# Fitting a minibinder to a PadR-like regulator

How do you grip a surface that is part helix and part loop, with greasy side chains scattered among histidines, arginines and exposed backbone? Covering nonpolar groups is usually favorable, but burying a polar group costs energy unless it finds a partner to replace water. That is the problem posed by this site on a PadR-like family transcriptional regulator from Acidianus.

The target sequence: MQNNIKFELRTYHVHFHRGRGLRHIILYLLYTNGPLTGAEIMEKVEESSMGMWRPSPGSVYPMIRELEAEGLIEVVKTEGTKKYYGLTNKGKELLGGIPKERRIDNAITELESLVDYILDNWDSLNSEEKDRIRKIVEKLKSVS

The starting binder, 63 residues forming two helices joined by a loop: SVDEIIEEKRERFKRFLVRLIQDMLSANGGFSPSFMVEMVSDLVEDFKEDIKELREELEKQQQ

Predicted complex (target, then binder):
């Protein structure tokens, strides 16, 4: 009977750090879901991490205030004491949610960064992901 | 065991990270590559610190 082990596994949560990860997740959630309250942000962080992270008001609300001070998010609606936060145009531009003109130099630089990331994490990719990368390489070779 | 608990958290994090990357790549409007790289890099670093702390706490409880 492994009930104690299963219970122990469920009660050991990874503490949510005050690192830049929480910042990025909040921005991502506001981009994908639209305006959210602080409580909804906490709920969706837990949901998107499949219960791995459960942020507290003590970590989320200071981060919200920091993002507000940076001009990346703003209050877009108020219902009583509830504030709904949404991305500003500056926040949307940071995430790249608006189609942008690409200069070839910028595109090459971005490609180099993505290649470096993929190569650094090559062993984490499954066979389908590796095959997609091989097809990209074949496409690039076909123009030479 | 401590190793089993840590491995379960690693597997969960991998699934989360793969899902997140897939969602960002499939999103309408797209995410900038630099944002995606920074987000993933920072999440991995945060996870490494969380796991280090969790292992230390679990090992202390088993002494």
């Amino acid at each position: 009977m492994q009930n104690n082990i299963k219970f122990e596994l469920r009660t050991y949560h990874v503490h949510f750090h005050r690192g830049r990860g929480l910042r990025h997740i909040i921005l991502y959630l506001l981009y994908t879901n639209g305006p959210l309250t602080g409580a909804e942000i906490m709920e969706k962080v837990e949901e998107s991490s499949m219960g791995m992270w459960r942020p507290s008001p003590g970590s989320v609300y200071p981060m919200i205030r920091e993002l507000e001070a940076e001009g990346l998010i703003e209050v877009v609606k108020t219902e009583g004491t509830k504030k709904y936060y949404g991305l500003t145009n500056k926040g949307k531009e940071l995430l790249g949610g608006i189609p942008k003109e690409r200069r070839i130099d910028n595109a090459i630089t971005e490609l180099e960064s993505l290649v470096d990331y993929i190569l650094d994490n090559w062993d984490s990719l499954n066979s389908e992901e590796k095959d997609r990368i091989r097809k990209i390489v074949e496409k690039l070779k076909s123009v030479s | 065991s401590v190793d089993e608990i840590i491995e379960e958290k690693r597997e969960r994090f991998k699934r989360f990270l793969v899902r997140l990357i897939q969602d960002m790549l499939s999103a309408n409007g797209g995410f900038s590559p630099s944002f995606m790289v920074e987000m993933v890099s920072d999440l991995v670093e945060d996870f490494k610190e969380d796991i280090k702390e969790l292992r230390e706490e679990l090992e202390k409880q088993q002494q």

All structures and outcomes here are computational predictions about the interface, not measurements. Each trial is compared with the best design so far, the baseline, and its mutations carry forward only if they improve on it. Residues belong to the binder unless marked as the target's.

## The two helices and their connecting loop

Problem 1: Do D23V, F35L and D46N compromise binding relative to the baseline?

Solution: Yes, severely, in the prediction. In the baseline, D23 grazes target Y28, F35 rests against target H24 and L95, and D46 hydrogen-bonds to the backbone of target G21. The mutant cannot be placed reliably on the target, so there are no new contacts to show which mutation does the harm.

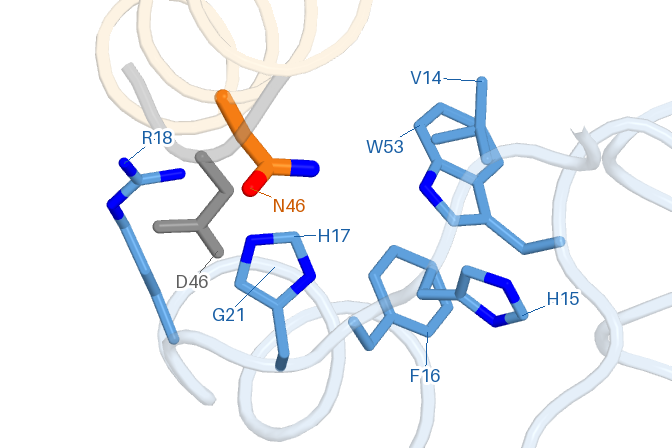
D46N near target H17, R18 and G21, with the old side chain gray, the new one orange and target residues blue. Dashes in these pictures mark polar contacts in a single prediction; the text counts only contacts that most of the models share.

Problem 2: Give a verdict on R12Y, G29I and L43F: tighter, looser or the same binding?

Solution: Looser, as modelled. Y12 keeps the arginine's contact with target M52 and adds target L9 and M50, including a backbone hydrogen bond to the latter. In the loop, I29 settles against target Y31. On helix 2, however, F43 loses the leucine's contact with target W53. That loss may outweigh the gains, though this trial cannot separate them.

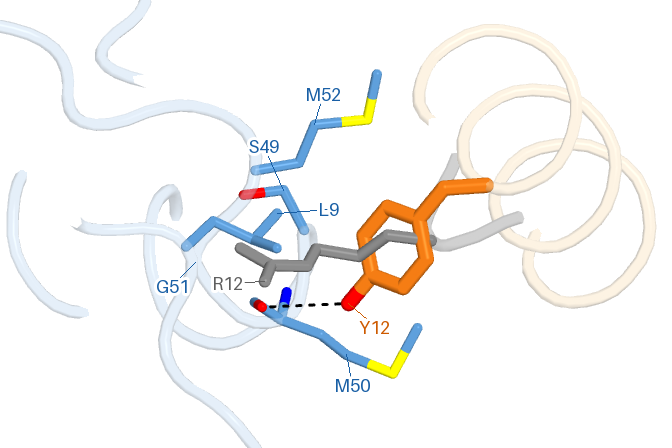
R12Y beside target L9, M50 and M52.

Problem 3: Suppose someone swaps in K9M, F31N and E38Q. Is that an upgrade for binding?

Solution: No, a predicted downgrade. M9 lacks the lysine's hydrogen bond to the backbone of target Y12. The F31 ring lies against target Y28, Y31 and L95, whereas the small, polar N31 only skims the surface. Position 38 brushes target H24 either way. Lost ring packing is a plausible cause, but it is not isolated.

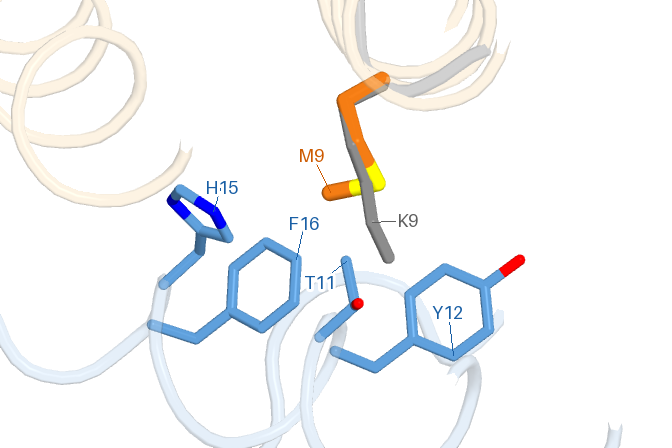
K9M near target T11 and Y12, with the old binder laid onto the new pose.

## The nonpolar face

Problem 4: Do N28Q and L43F compromise binding?

Solution: Yes, predicted binding weakens. Q28 gains only a glancing contact with target Y31. F43 retains target G21 and I25 and reaches target F16, but again gives up target W53. Both designs containing L43F fare worse, suggesting that a flat ring fits less well than branched leucine, although neither tests it alone.

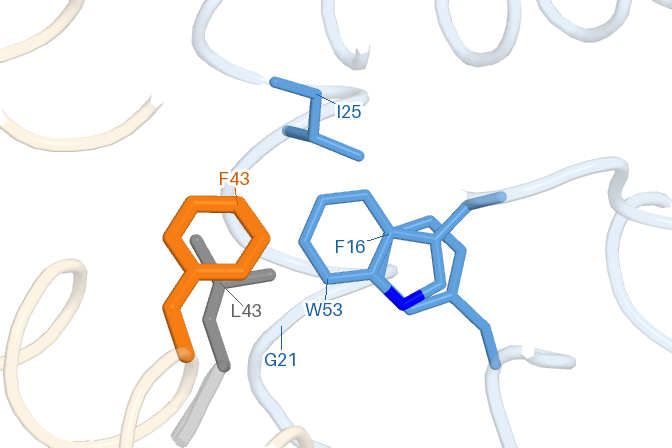
L43F among target F16, G21, I25 and W53.

Problem 5: What is the verdict on F31Y: tighter, looser or the same?

Solution: About the same, by prediction. Tyrosine meets target Y28, Y31 and L95 just as phenylalanine does. The shared ring appears to do the work at this loop position, with the hydroxyl adding little. F31 stays.

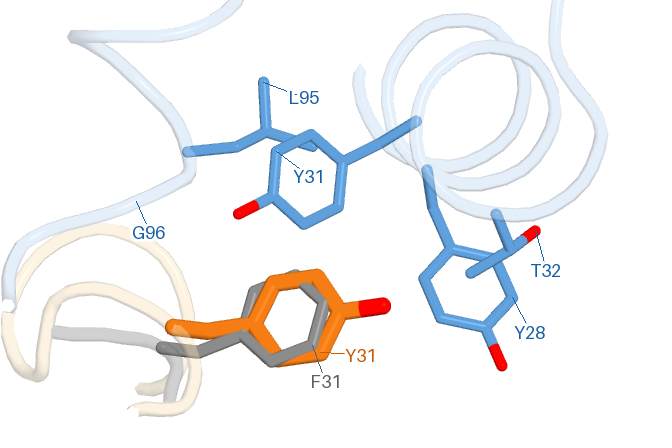
F31Y beside target Y28, Y31 and L95, with the old binder laid onto the new pose.

Problem 6: Would swapping in L43Q and Q61K be an upgrade?

Solution: No, a computed downgrade. Q43 still touches target I25 and hydrogen-bonds to the backbone of target G21, but loses target W53. Near the end of helix 2, K61 drops a faint contact with target Y12, and the whole binder shifts. A polar amide may be a poor exchange for leucine's nonpolar packing, even with a new hydrogen bond.

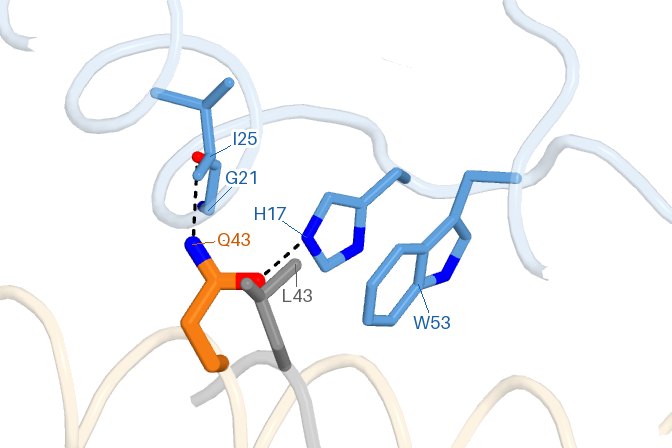
L43Q near target G21, I25 and W53.

Problem 7: Does F16A compromise binding relative to the baseline?

Solution: Yes, it is expected to. From helix 1, F16 spans target S48, S49, M52 and W53. Alanine's methyl group reaches only target S49. Since this is a lone mutation, the likely explanation is the surface left uncovered when the ring goes.

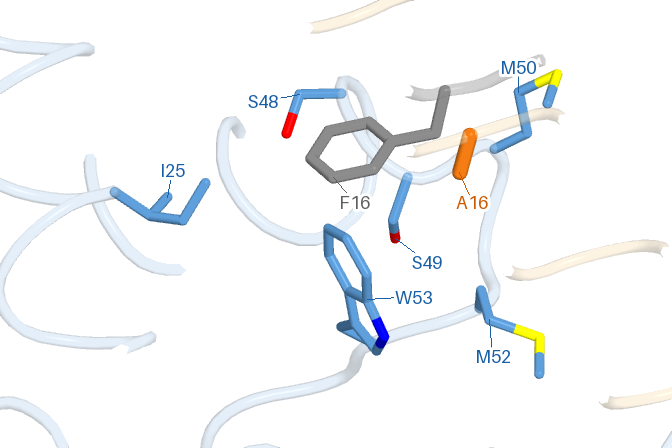
F16A facing target S48, S49, M52 and W53.

## Along the target's histidine-rich loop

Problem 8: Give a verdict on K9Y, E49L and D50L: tighter, looser or the same?

Solution: Much the same in the model. Y9 trades the hydrogen bond to target Y12 for packing against target M52. E49 touches target H17, and D50 hydrogen-bonds to it while lying against target V14 and H15, yet neither leucine keeps a steady contact. Either those interactions are worth little or the changes offset one another.

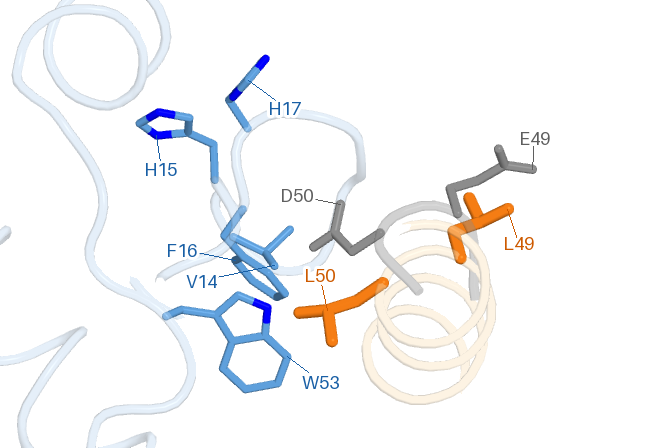
D50L and E49L near target V14, H15 and H17.

Problem 9: Suppose K9Q goes in alone. Is that an upgrade?

Solution: No, the prediction is more of a wash. Glutamine gives up the hydrogen bond to the backbone of target Y12 and only brushes target M52. That bond seems dispensable, though a new one from R12 to the backbone of target M50 may compensate.

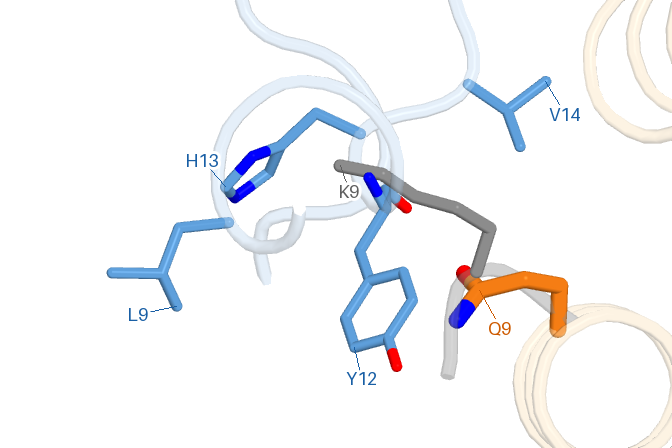
K9Q near target Y12, H13 and V14.

## Around target H24 and Y28

Problem 10: Does L20Q compromise binding?

Solution: Yes, modelled binding suffers. L20, on helix 1, presses against the ring of target Y28. Glutamine makes only fleeting contact with target I25, Y28 and S48, and M39 also loses its hold on target Y28. This patch appears to prefer a hydrocarbon to an amide, which is costly to take out of water.

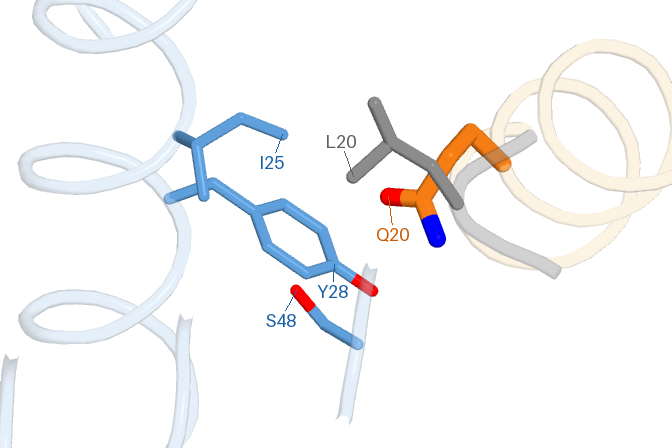
L20Q beside target I25, Y28 and S48.

Problem 11: How does F35S come out: tighter, looser or the same?

Solution: Looser, by prediction. Early in helix 2, F35 bridges target H24 and L95. Serine stays against target L95 and hydrogen-bonds to its backbone, but no longer reaches target H24, and the binder shifts. The new bond apparently cannot replace the ring's reach.

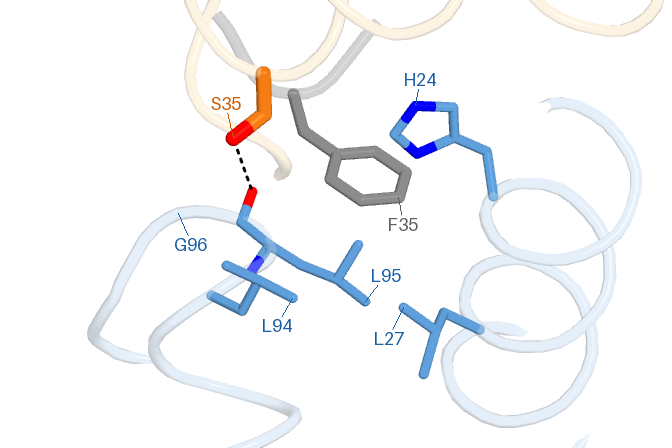
F35S near target H24, L27 and L95.

Problem 12: Would L20I, M39K and D50P together be an upgrade?

Solution: No, a large predicted downgrade. In the baseline, L20 and M39 share target Y28, M39 also covers target H24 and I25, and D50 meets the histidine-rich loop. No trustworthy arrangement emerges for the mutant, so contacts cannot explain the result. Burying lysine's charge and disrupting helix 2 with proline are both possible causes.

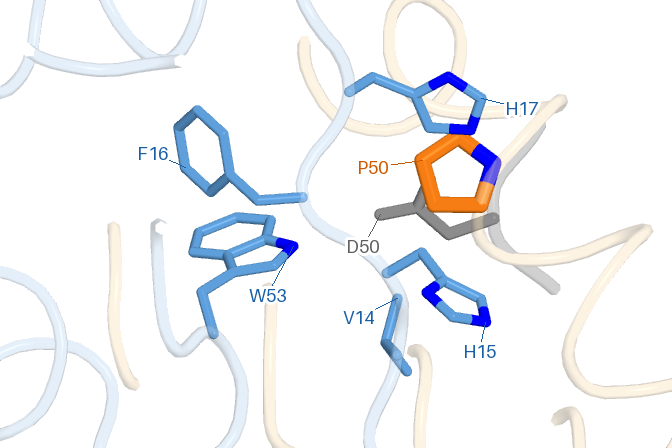
D50P near target V14, H15 and H17, with the variant laid onto the earlier design's pose.

Problem 13: Does F35I compromise binding relative to the baseline?

Solution: Yes, computed binding is weaker. Like serine, isoleucine keeps target L95 and loses target H24. Being nonpolar is apparently not enough at position 35: spanning both residues seems to take the length or flat face of the ring.

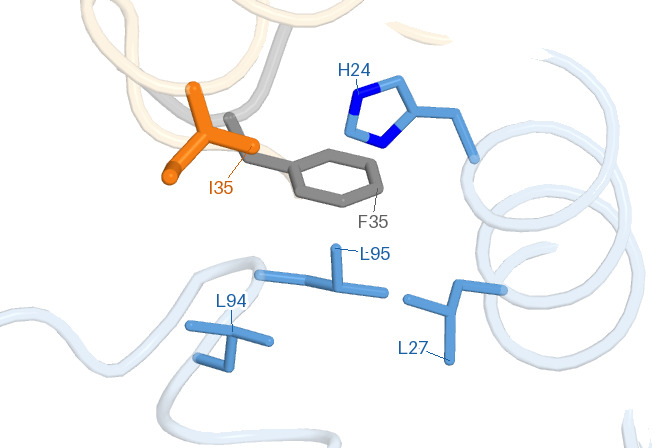
F35I near target H24, L94 and L95.

## The later turns of helix 2 and their neighbors

Problem 14: Give a verdict on A27Y, D46E and L54F: tighter, looser or the same?

Solution: Far tighter in the prediction, and all three enter the baseline. Where A27 has no steady contact, Y27 lies against target Y31 and T32 and hydrogen-bonds to the backbone of target Y31. E46, one carbon longer than aspartate, bonds to the backbone of both target R20 and G21 instead of the glycine alone. These residues begin a helix, where free backbone NH groups typically suit a carboxylate.

F54 loses the leucine's contact with target Y12, and the binder shifts. Y27 and E46 look like the contributors, but neither is tested alone.

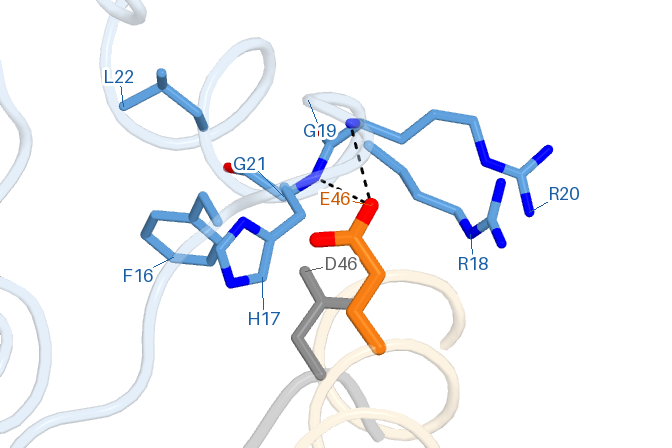
D46E beside target R18, G19, R20 and G21.

Problem 15: Suppose someone swaps in D50G. Is that an upgrade?

Solution: Yes, a predicted upgrade, and it carries forward. In this baseline, D50 touches target V14 but no longer hydrogen-bonds to target H17. Glycine merely skims target V14 and H15, while new contacts form elsewhere: K9 with target V14, R12 with target M50 and F13 with target F16. Removing the side chain may let the surfaces settle together.

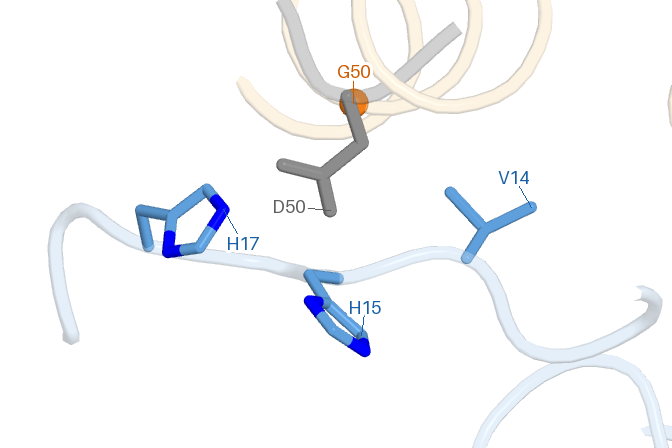
D50G near target V14, H15 and H17.

Problem 16: Do F13R and E49W compromise binding?

Solution: Yes, predicted binding falls sharply. R13 keeps target M52 but loses the phenylalanine's contact with target F16. W49 forfeits the salt bridge that E49 now makes with target R18 and finds no steady partner, and the binder shifts. Placing a charge among nonpolar groups and breaking a charge pair could each contribute.

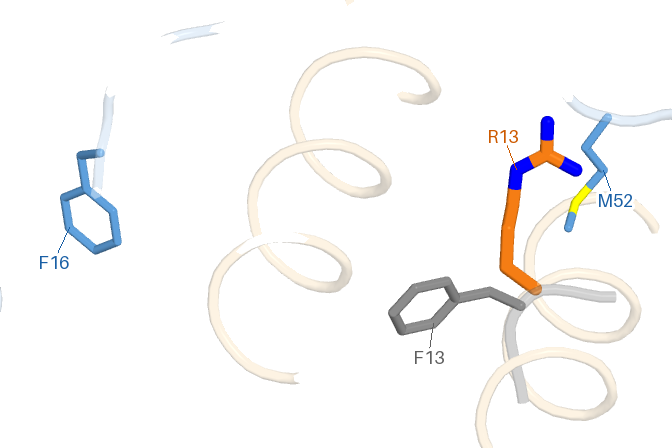
F13R beside target F16 and M52.

Problem 17: What is the verdict on I5L and E46L: tighter, looser or the same?

Solution: Far looser, as modelled. Position 5 goes from no steady contact to touching target I5, K6 and L9. L46 nestles against target V14, F16 and W53, but cannot make glutamate's hydrogen bonds to the backbone of target R20 and G21, and the binder moves. Losing those bonds is the likelier cause, though I5L cannot be cleared.

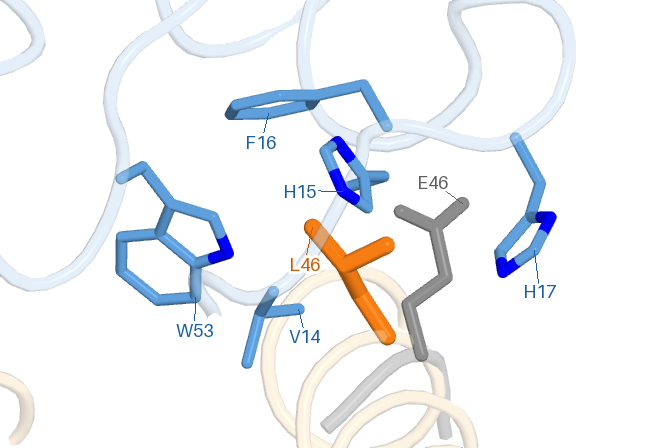
E46L near target V14, F16 and W53, with the old binder laid onto the new pose.

## Along helix 1

Problem 18: Would swapping in K9L and F54L be an upgrade?

Solution: Yes, a computed upgrade, and both join the baseline. L9 exchanges lysine's contacts with target Y12 and V14 for packing against target M52, a natural partner for a nonpolar side chain. F54L restores the starting leucine, which just grazes target H13 where the ring has come to lie against target Y12 and H13. The contacts do not reveal which mutation helps.

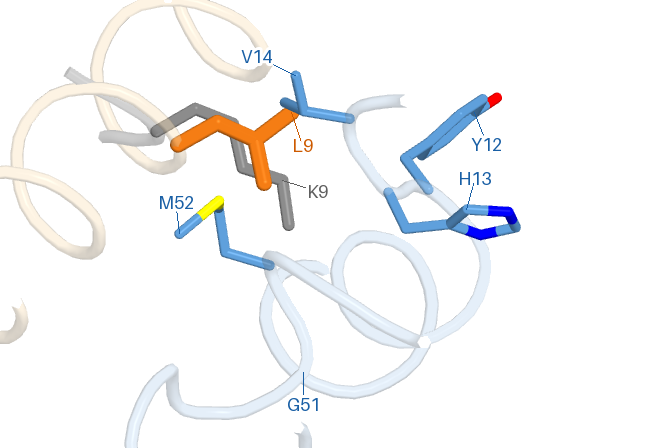
K9L near target Y12, V14 and M52.

Problem 19: Do V18T and D23H compromise binding relative to the baseline?

Solution: No, they roughly match it in the prediction, so neither is kept. Position 18 has no steady target contact either way. H23 turns aspartate's light touch on target Y28 into a hydrogen bond and also meets target T32. These gains may only repay the cost of displacing water.

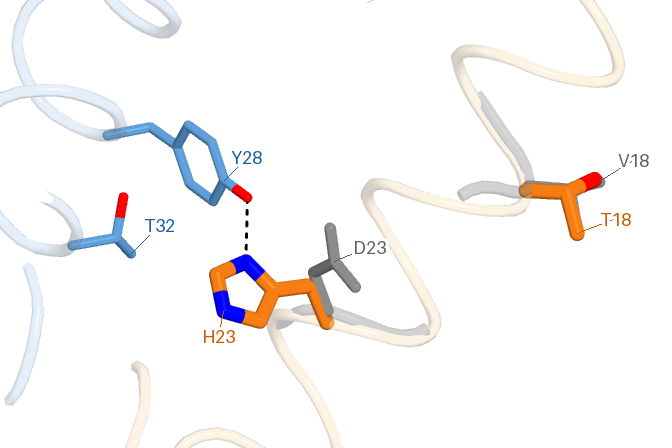
D23H and V18T, shown with target Y28 and T32.

## What this target wants from a binder

The best design comes from trial 18. It differs from the start by K9L, A27Y, D46E and D50G, has a confidently modelled interface and is predicted to bind far better.

Its sequence: SVDEIIEELRERFKRFLVRLIQDMLSYNGGFSPSFMVEMVSDLVEEFKEGIKELREELEKQQQ

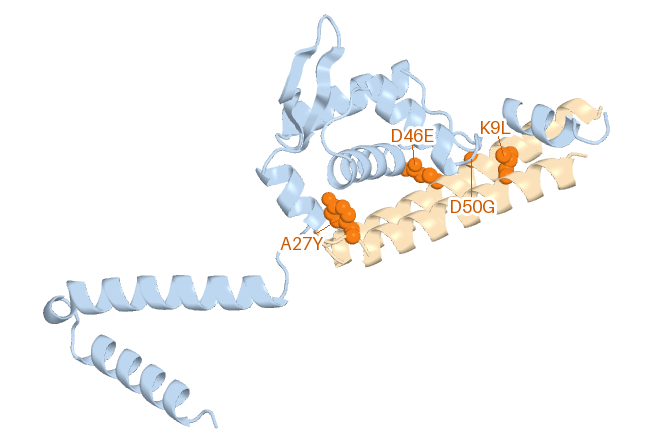
The whole final complex, with the target pale blue, the binder pale orange and side chains that differ from the start as orange spheres.

The predictions favor a well-fitted nonpolar core. Single mutations make the clearest case for F16 against target S48, S49 and W53, L20 against target Y28, and F35 across target H24 and L95. Position 31 accepts either phenylalanine or tyrosine. Combined mutations suggest, less firmly, keeping F13, M39 and L43.

Around that core, the favored designs hydrogen-bond to the target's backbone, with E46 at target R20 and G21 and Y27 at target Y31, while E49 pairs with target R18. In that setting, glycine beats aspartate at position 50. Position 9 can do without its hydrogen bond, and carries leucine in the best design.

The predictions argue against shrinking the core rings, putting polar or charged groups in the nonpolar patch and, more tentatively, removing the carboxylate at position 46. An added hydrogen bond is not expected to pay for lost core packing.